The target was tRNA 2-thiouridine synthesizing protein A from Actinomycetes; the sequence shown may be one domain of it.

Target sequence: MERLPDGAHLLRGGDLGCARLLVLLRQEAKQLPEGAVVHLETSDPIAPIDLPAWCRITGHGYLGPVEDEGVPRYGVRLSPVAKATDPQFPWRVVG

Starting nanobody, numbered sequentially like the target: DVQLQASGGGSVQAGGSLRLSCVASQNLSEFPMMGWYRQVPGSQRERVALITSVGTDYAGSVEGRFTISRDNAKNSIYLQMNNLKPEDSAVYYCRADDWGSYWGQGTQVTVSS

Predicted starting complex, target first:
Amino acid sequence: MERLPDGAHLLRGGDLGCARLLVLLRQEAKQLPEGAVVHLETSDPIAPIDLPAWCRITGHGYLGPVEDEGVPRYGVRLSPVAKATDPQFPWRVVG
Amino acid sequence: DVQLQASGGGSVQAGGSLRLSCVASQNLSEFPMMGWYRQVPGSQRERVALITSVGTDYAGSVEGRFTISRDNAKNSIYLQMNNLKPEDSAVYYCRADDWGSYWGQGTQVTVSS
């Protein structure tokens, strides 16, 4: 995961849809400090619609759109008290 | 592939009610998330309601007026829409999501003042 100058972490979605990007976020977040800010880069038009709801359901913080380089980016603040999600199904809360 | 068919739209006067249905071609219990979204021409698609294993989530503009429910025996989800307002007019789409997203074709809701 790429580190930005402001201290946020960039996760590039490439051709991944939003759901698969959230699966990747789950895996990459294991190596991040508590309260890390991640910028999710994706052109999936569902992302700005789903991310706020996903954050509310899991307990992460949604930060809205953030500065990008041509592909939209959306900020998420990882919460140490957020509910864990299934390794393959980001809408399935575990544990 | 999952096929979703939404129905129940129509025209109604403000203050009225409608019930939308979405029938899936396969077992709905396999989807961690299902939901209703809406879109008016020229605007972004908007989340209306979703249902997961941990509960439901509603857009603020519909909370208290709309209720999402799920009937696994009928492979269906529903959206009960009460106290409808003209700003609720849109094409409503149902969605089911596992690791990818499946969308229905949509059903038109028109609320006249």

All structures and all effects on binding reported here were computed by a structure prediction model; none was measured in a laboratory.

### Candidate 1: Leu50Trp/Arg95Lys

The predicted affinity of the Leu50Trp/Arg95Lys variant, set against the starting design, came out far behind, so the start remained the incumbent. In the start, Leu50 in CDR2 packed against the target's Trp91, and Arg95 in CDR3 formed a salt bridge with the target's Asp50. The model gave no reliable pose for the variant, so its new contacts could not be read. Lysine keeps the positive charge and tryptophan is much bulkier than leucine, but with both mutations made together, neither could be singled out as the cause.

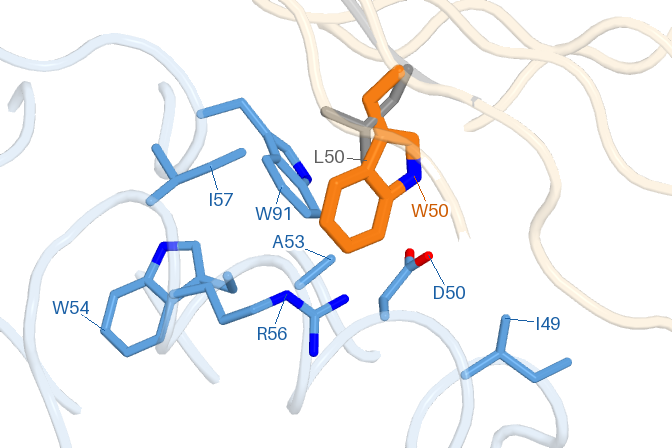
Leu50Trp laid onto the starting pose, with the old side chain gray, the new one orange and target residues Ile49, Asp50, Ala53, Trp54, Arg56, Ile57 and Trp91 blue. In every panel, a dashed line is a polar contact in that particular model; the description keeps to bonds found in a majority of the models.

### Candidate 2: Pro32Glu/Arg95Trp

With Pro32Glu/Arg95Trp in place, predicted binding fell by a large margin, and the incumbent was retained. Pro32, in CDR1, had packed against Phe89, Trp91 and Arg92 in a loop of the target, while Arg95 had held its salt bridge to the target's Asp50. Again the pose was too uncertain to show what replaced these contacts. Tryptophan carries no charge and could not have preserved the salt bridge, which probably contributed to the loss. The share owed to glutamate at position 32 remained unknown.

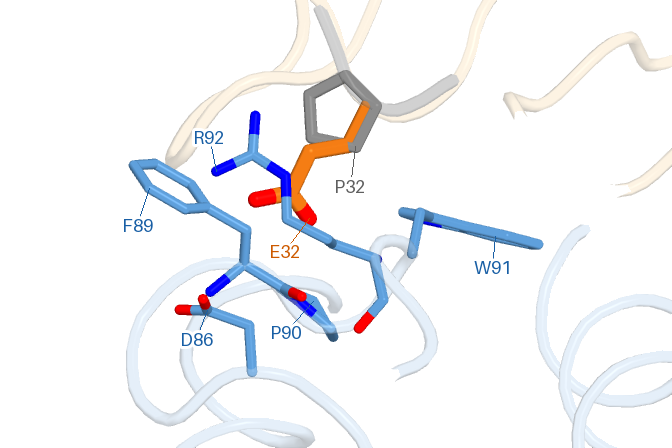
Pro32Glu laid onto the earlier pose, with target residues Asp86, Phe89, Pro90, Trp91 and Arg92.

### Candidate 3: Trp99Gly

The prediction for Trp99Gly listed its effect on binding as favorable, and this variant became the incumbent. Trp99, in CDR3, had packed against the target's Arg20 and Phe89. Glycine, with no side chain beyond a hydrogen, kept only slight contact with Ala19, Arg20 and Phe89. On contacts alone, giving up a large aromatic side chain should have cost something, so the listed contacts did not explain the gain. They did show that packing by a tryptophan here was not essential to the predicted interface.

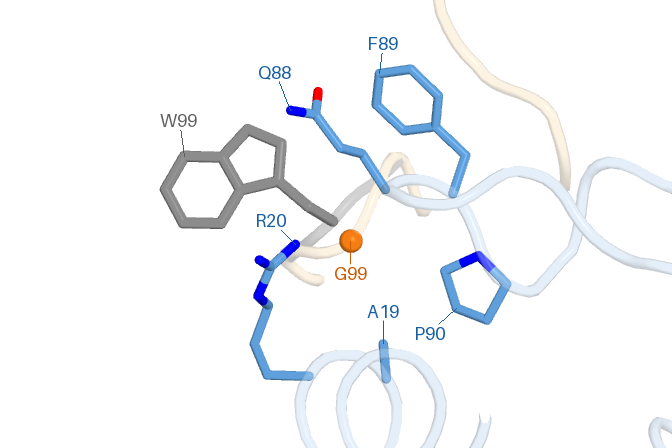
Trp99Gly, with target residues Ala19, Arg20, Gln88, Phe89 and Pro90.

### Candidate 4: Pro32Gly

With Pro32Gly made, the binder was predicted to bind the target about equally well, and the incumbent was kept. Pro32 had packed against the target's Phe89, Trp91 and Arg92; Gly32 only brushed Trp91 and Arg92. Elsewhere in CDR1, the backbone of the binder's Glu30 gained a hydrogen bond to the target's Arg92. That new bond may have offset the packing lost with the proline ring, which would fit a result with no clear change.

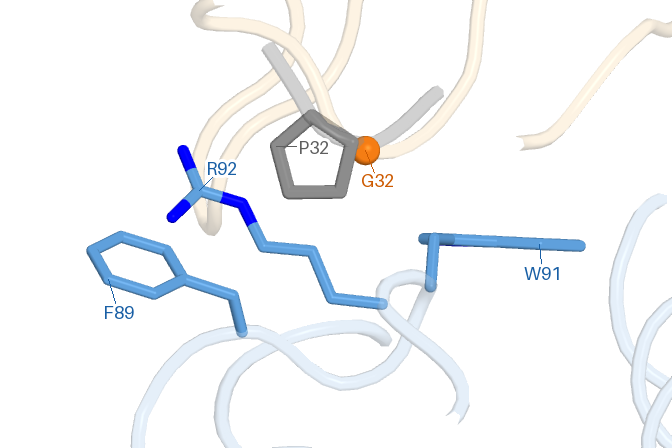
Pro32Gly, with target residues Phe89, Trp91 and Arg92.

### Candidate 5: Glu30Asp/Val54Gly

The predicted affinity of the Glu30Asp/Val54Gly variant, set against the incumbent, came out ahead, and the variant took over as the incumbent. Glu30 had made only slight contact with the target's Arg92, and Asp30 made no steady contact at all. In CDR2, Val54 had packed against the target's Val93; Gly54 instead made a hydrogen bond to Lys83 through its backbone. Two neighbors also gained contacts: the side chain of Ser53 hydrogen-bonded to the backbone of the target's Val93, and the binder's Asp57 packed against the target's Ile57.

The new polar contacts around CDR2 plausibly outweighed the lost valine packing. Because the two mutations were made together, the gain could not be assigned to either.

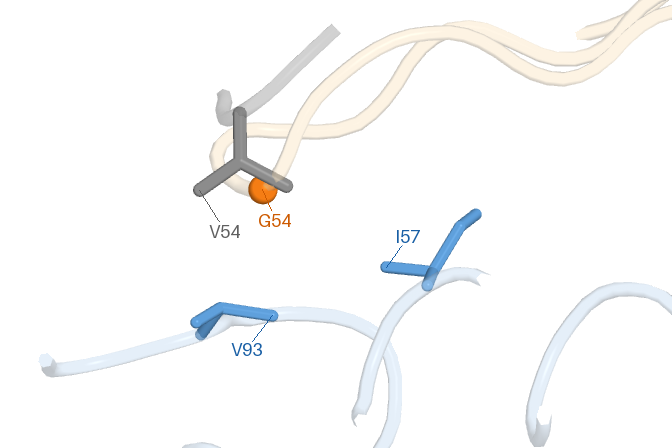
Val54Gly, with target residues Ile57 and Val93.

### Candidate 6: Ser53Gln

With Ser53Gln in place, predicted binding fell, and the incumbent stood. The side chain of Ser53, in CDR2, had hydrogen-bonded to the backbone of the target's Val93. Gln53 lost that bond and was left with only light contact to Arg92 and Val93. Glutamine is also polar and able to hydrogen-bond, so polarity alone was evidently not enough. Its greater length may have suited this spot less well than the short serine.

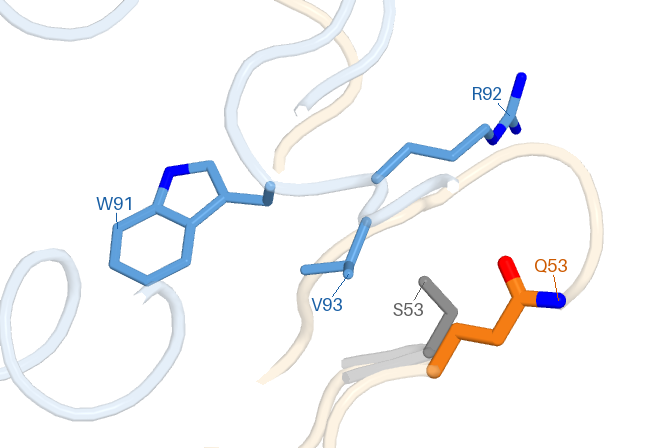
Ser53Gln, with target residues Trp91, Arg92 and Val93.

### Candidate 7: Asp97Trp

The prediction for Asp97Trp listed its effect on binding as favorable, and the variant became the incumbent. Asp97, in CDR3, had packed only against the target's Trp91. In the starting design it had also sat close to the target's Asp50, a residue of like charge. Trp97 packed against Ala19, Phe89, Pro90 and Trp91, a largely nonpolar and aromatic patch. The likely reason was simple: a large aromatic side chain covered more of this surface than a small acidic one, and it brought no negative charge.

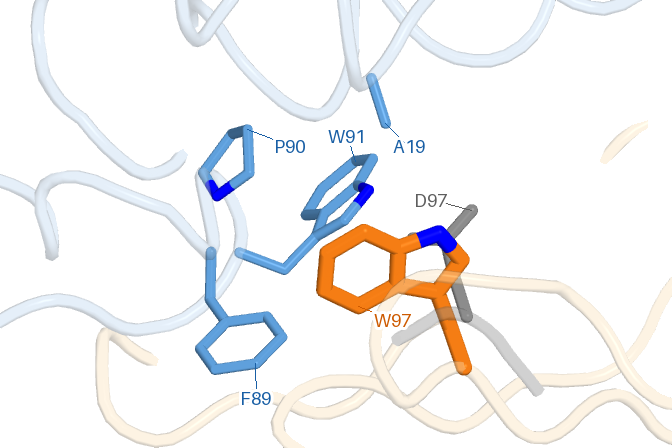
Asp97Trp, with target residues Ala19, Phe89, Pro90 and Trp91.

### Candidate 8: Ser53Gln

With Ser53Gln made in the new background containing Trp97, the binder was predicted to bind the target worse, and the incumbent was kept. The hydrogen bond from the Ser53 side chain to the backbone of the target's Val93 was lost, and Gln53 found no steady contact of its own. Leu50 gained packing against the target's Ala53, and the binder's Asp57 gained packing against Arg56. These additions apparently did not make up for the missing hydrogen bond.

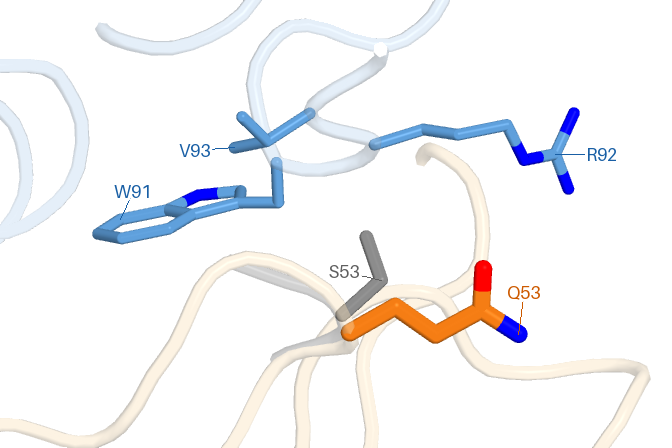
Ser53Gln beside Trp97, with target residues Trp91, Arg92 and Val93.

### Candidate 9: Pro32Gly

The predicted affinity of the Pro32Gly variant, set against the current incumbent, came out far behind, and the incumbent remained. Pro32 had packed against the target's Trp91 and Arg92, whereas Gly32 only grazed them. The same mutation had been roughly neutral in an earlier background, where the backbone of Glu30 gained a hydrogen bond to Arg92. No such gain appeared here, which may be why the lost proline packing now carried a cost. The background had also changed at positions 30, 54 and 97, so the source of the difference was not isolated.

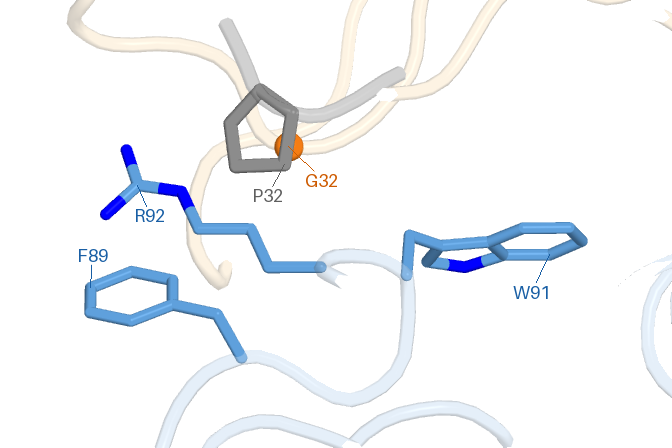
Pro32Gly in the later background, with target residues Phe89, Trp91 and Arg92.

### Candidate 10: Pro32Asp/Ser53Gln

With Pro32Asp/Ser53Gln in place, predicted binding fell, and the incumbent was retained. Asp32 kept the packing of Pro32 against the target's Trp91 and Arg92 and added a salt bridge with Arg92, a natural match of opposite charges. Gln53, however, lost the side-chain hydrogen bond of Ser53 to the backbone of Val93 and made no steady contact. Ser53Gln alone had already been predicted to weaken binding in this background, so it probably contributed here. Whether Asp32 helped or hurt could not be told from the pair.

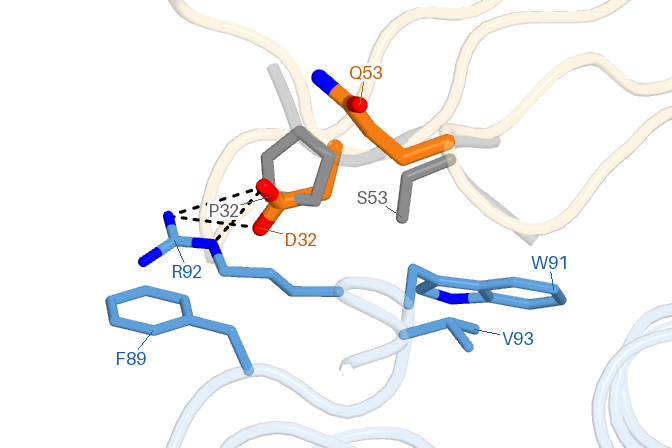
Pro32Asp/Ser53Gln, with target residues Phe89, Trp91, Arg92 and Val93.

### Candidate 11: Trp97Ser

The prediction for Trp97Ser listed its effect on binding as unfavorable, and the incumbent was unchanged. Trp97 had packed against the target's Ala19, Phe89, Pro90 and Trp91; Ser97 kept only a faint contact with Trp91. Serine is small and polar, so it probably could not replace the broad aromatic packing on this patch. Serine also carries no charge, which suggested that removing the original aspartate's negative charge was not by itself enough at this position.

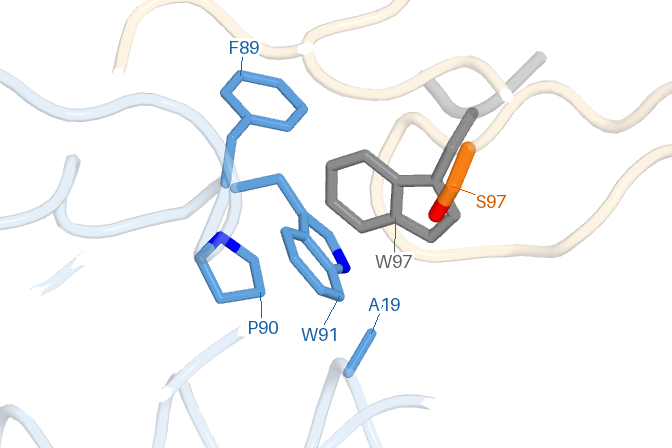
Trp97Ser, with target residues Ala19, Phe89, Pro90 and Trp91.

### Candidate 12: Pro32Ser

With Pro32Ser made, the binder was predicted to bind the target far worse, and the incumbent was kept. Ser32 still packed against the target's Trp91 and Arg92, as Pro32 had, and the binder's Thr52 gained packing against Trp91. Against this, the backbone hydrogen bond from Gly54 to the target's Lys83 disappeared. That loss may have contributed, but the contacts did not fully account for so large a drop.

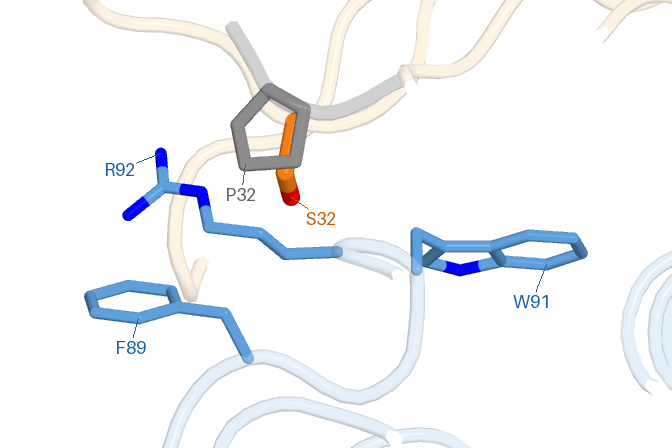
Pro32Ser, with target residues Phe89, Trp91 and Arg92.

### Candidate 13: Leu50Phe

The predicted affinity of the Leu50Phe variant, set against the incumbent, came out far behind, and the incumbent stood. Leu50 had packed against the target's Trp91. No dependable pose was obtained with Phe50, so its contacts could not be compared. Phenylalanine is nonpolar like leucine but larger and aromatic, so the site may have had little room for extra bulk. Since this was a single mutation, the predicted loss belonged to position 50 itself.

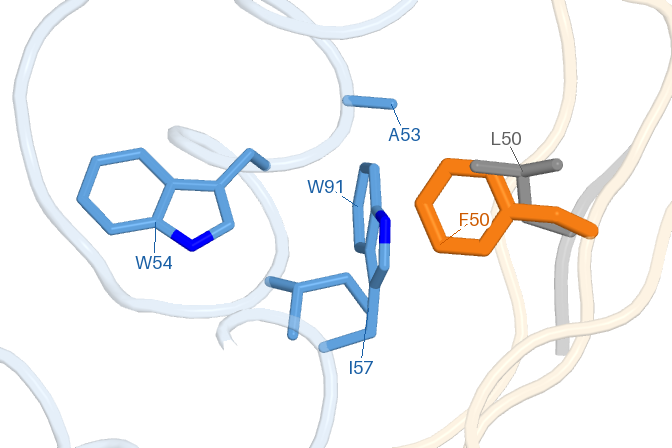
Leu50Phe, with target residues Ala53, Trp54, Ile57 and Trp91.

### Candidate 14: Gly99Lys

With Gly99Lys in place, predicted binding fell by a large margin, and the incumbent was retained. Gly99 had made only slight contact with the target's Phe89, while Lys99 packed against it. The backbone of the binder's Asp30 also gained a hydrogen bond to the target's Arg92. By contacts alone the variant looked richer than its parent, so they did not explain the predicted loss.

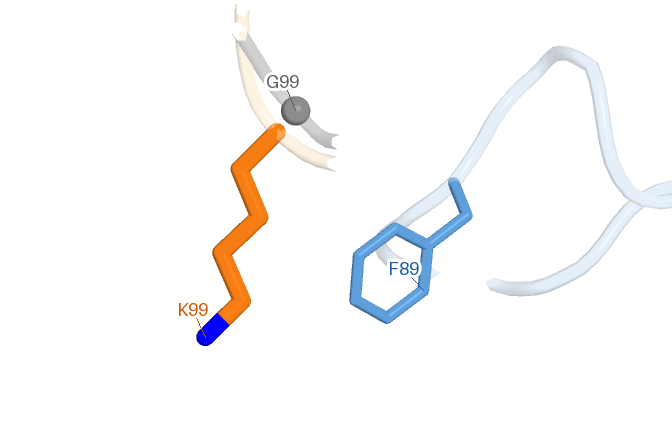
Gly99Lys, with target residue Phe89.

### Candidate 15: Ser53Val

The prediction for Ser53Val listed its effect on binding as strongly unfavorable, and the incumbent was unchanged. Valine is similar in size to serine, but its side chain cannot hydrogen-bond. The bond from Ser53 to the backbone of the target's Val93 was therefore lost, leaving only slight contact with that residue. Leu50 gained packing against the target's Ala53, apparently without compensating.

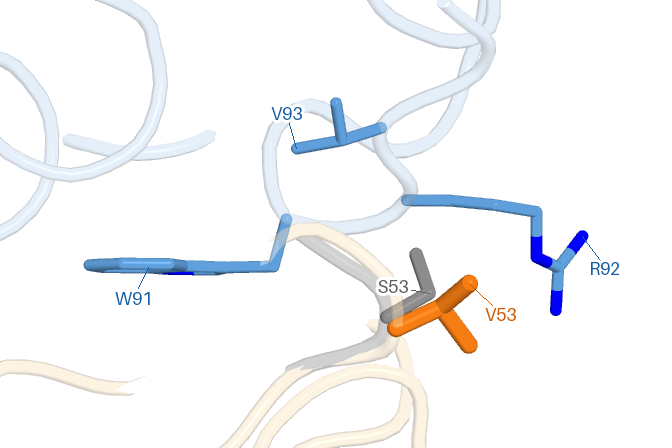
Ser53Val, with target residues Trp91, Arg92 and Val93.

### Candidate 16: Gly99Ser

With Gly99Ser made, the binder was predicted to bind the target far worse, and the incumbent was kept. Gly99 had touched the target's Phe89 only lightly. The pose with Ser99 was too uncertain to interpret, so the contacts offered no explanation, even though serine adds only a small polar side chain.

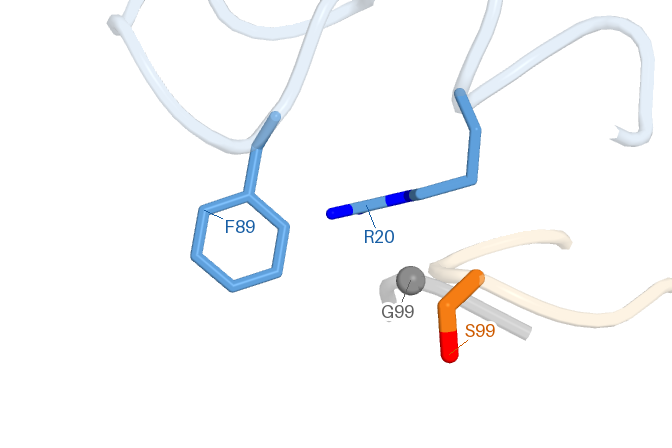
Gly99Ser, with target residues Arg20 and Phe89.

### Final design

The best design overall was the incumbent established by Asp97Trp. It carried Glu30Asp, Val54Gly, Asp97Trp and Trp99Gly relative to the start, and was predicted to bind far better than the start. Its modelled interface was held with moderate confidence.

Final sequence: DVQLQASGGGSVQAGGSLRLSCVASQNLSDFPMMGWYRQVPGSQRERVALITSGGTDYAGSVEGRFTISRDNAKNSIYLQMNNLKPEDSAVYYCRAWDGGSYWGQGTQVTVSS

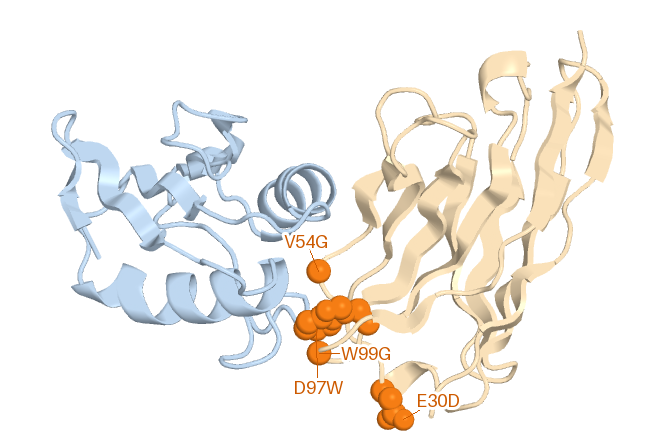
The whole final complex, with the target pale blue, the binder pale orange and the side chains that differ from the start shown as orange spheres.

### What this target wants from a binder

The predictions favored a binder that covered the target's Phe89–Val93 loop while keeping charged contacts with the helix residues Asp50 and Arg56. Position 97 called for a large aromatic side chain: tryptophan was predicted to beat both aspartate and serine. Position 50 favored leucine over phenylalanine; tryptophan also failed there, though only alongside a change at Arg95.

Position 53 favored a short side chain able to hydrogen-bond to the backbone of Val93. Glutamine and valine were both predicted to be worse. Position 99 favored glycine over tryptophan, lysine and serine, for reasons the contacts did not reveal.

Proline was the safest choice at position 32. Serine was predicted to be far worse, and glycine ranged from neutral to far worse depending on the background. The acidic residues were tried there only in combination, so their own effects remained open. Asp30 and Gly54 arrived together and were best kept together until tested apart.

Arg95 faced Asp50 and Asp57 faced Arg56, both as salt bridges between opposite charges. Keeping them was sensible, although Arg95 was never changed alone and Asp57 was never changed at all. The main things to avoid were extra bulk at position 50, loss of the serine hydrogen bond at position 53, and any side chain at position 99 adopted merely because it added contact.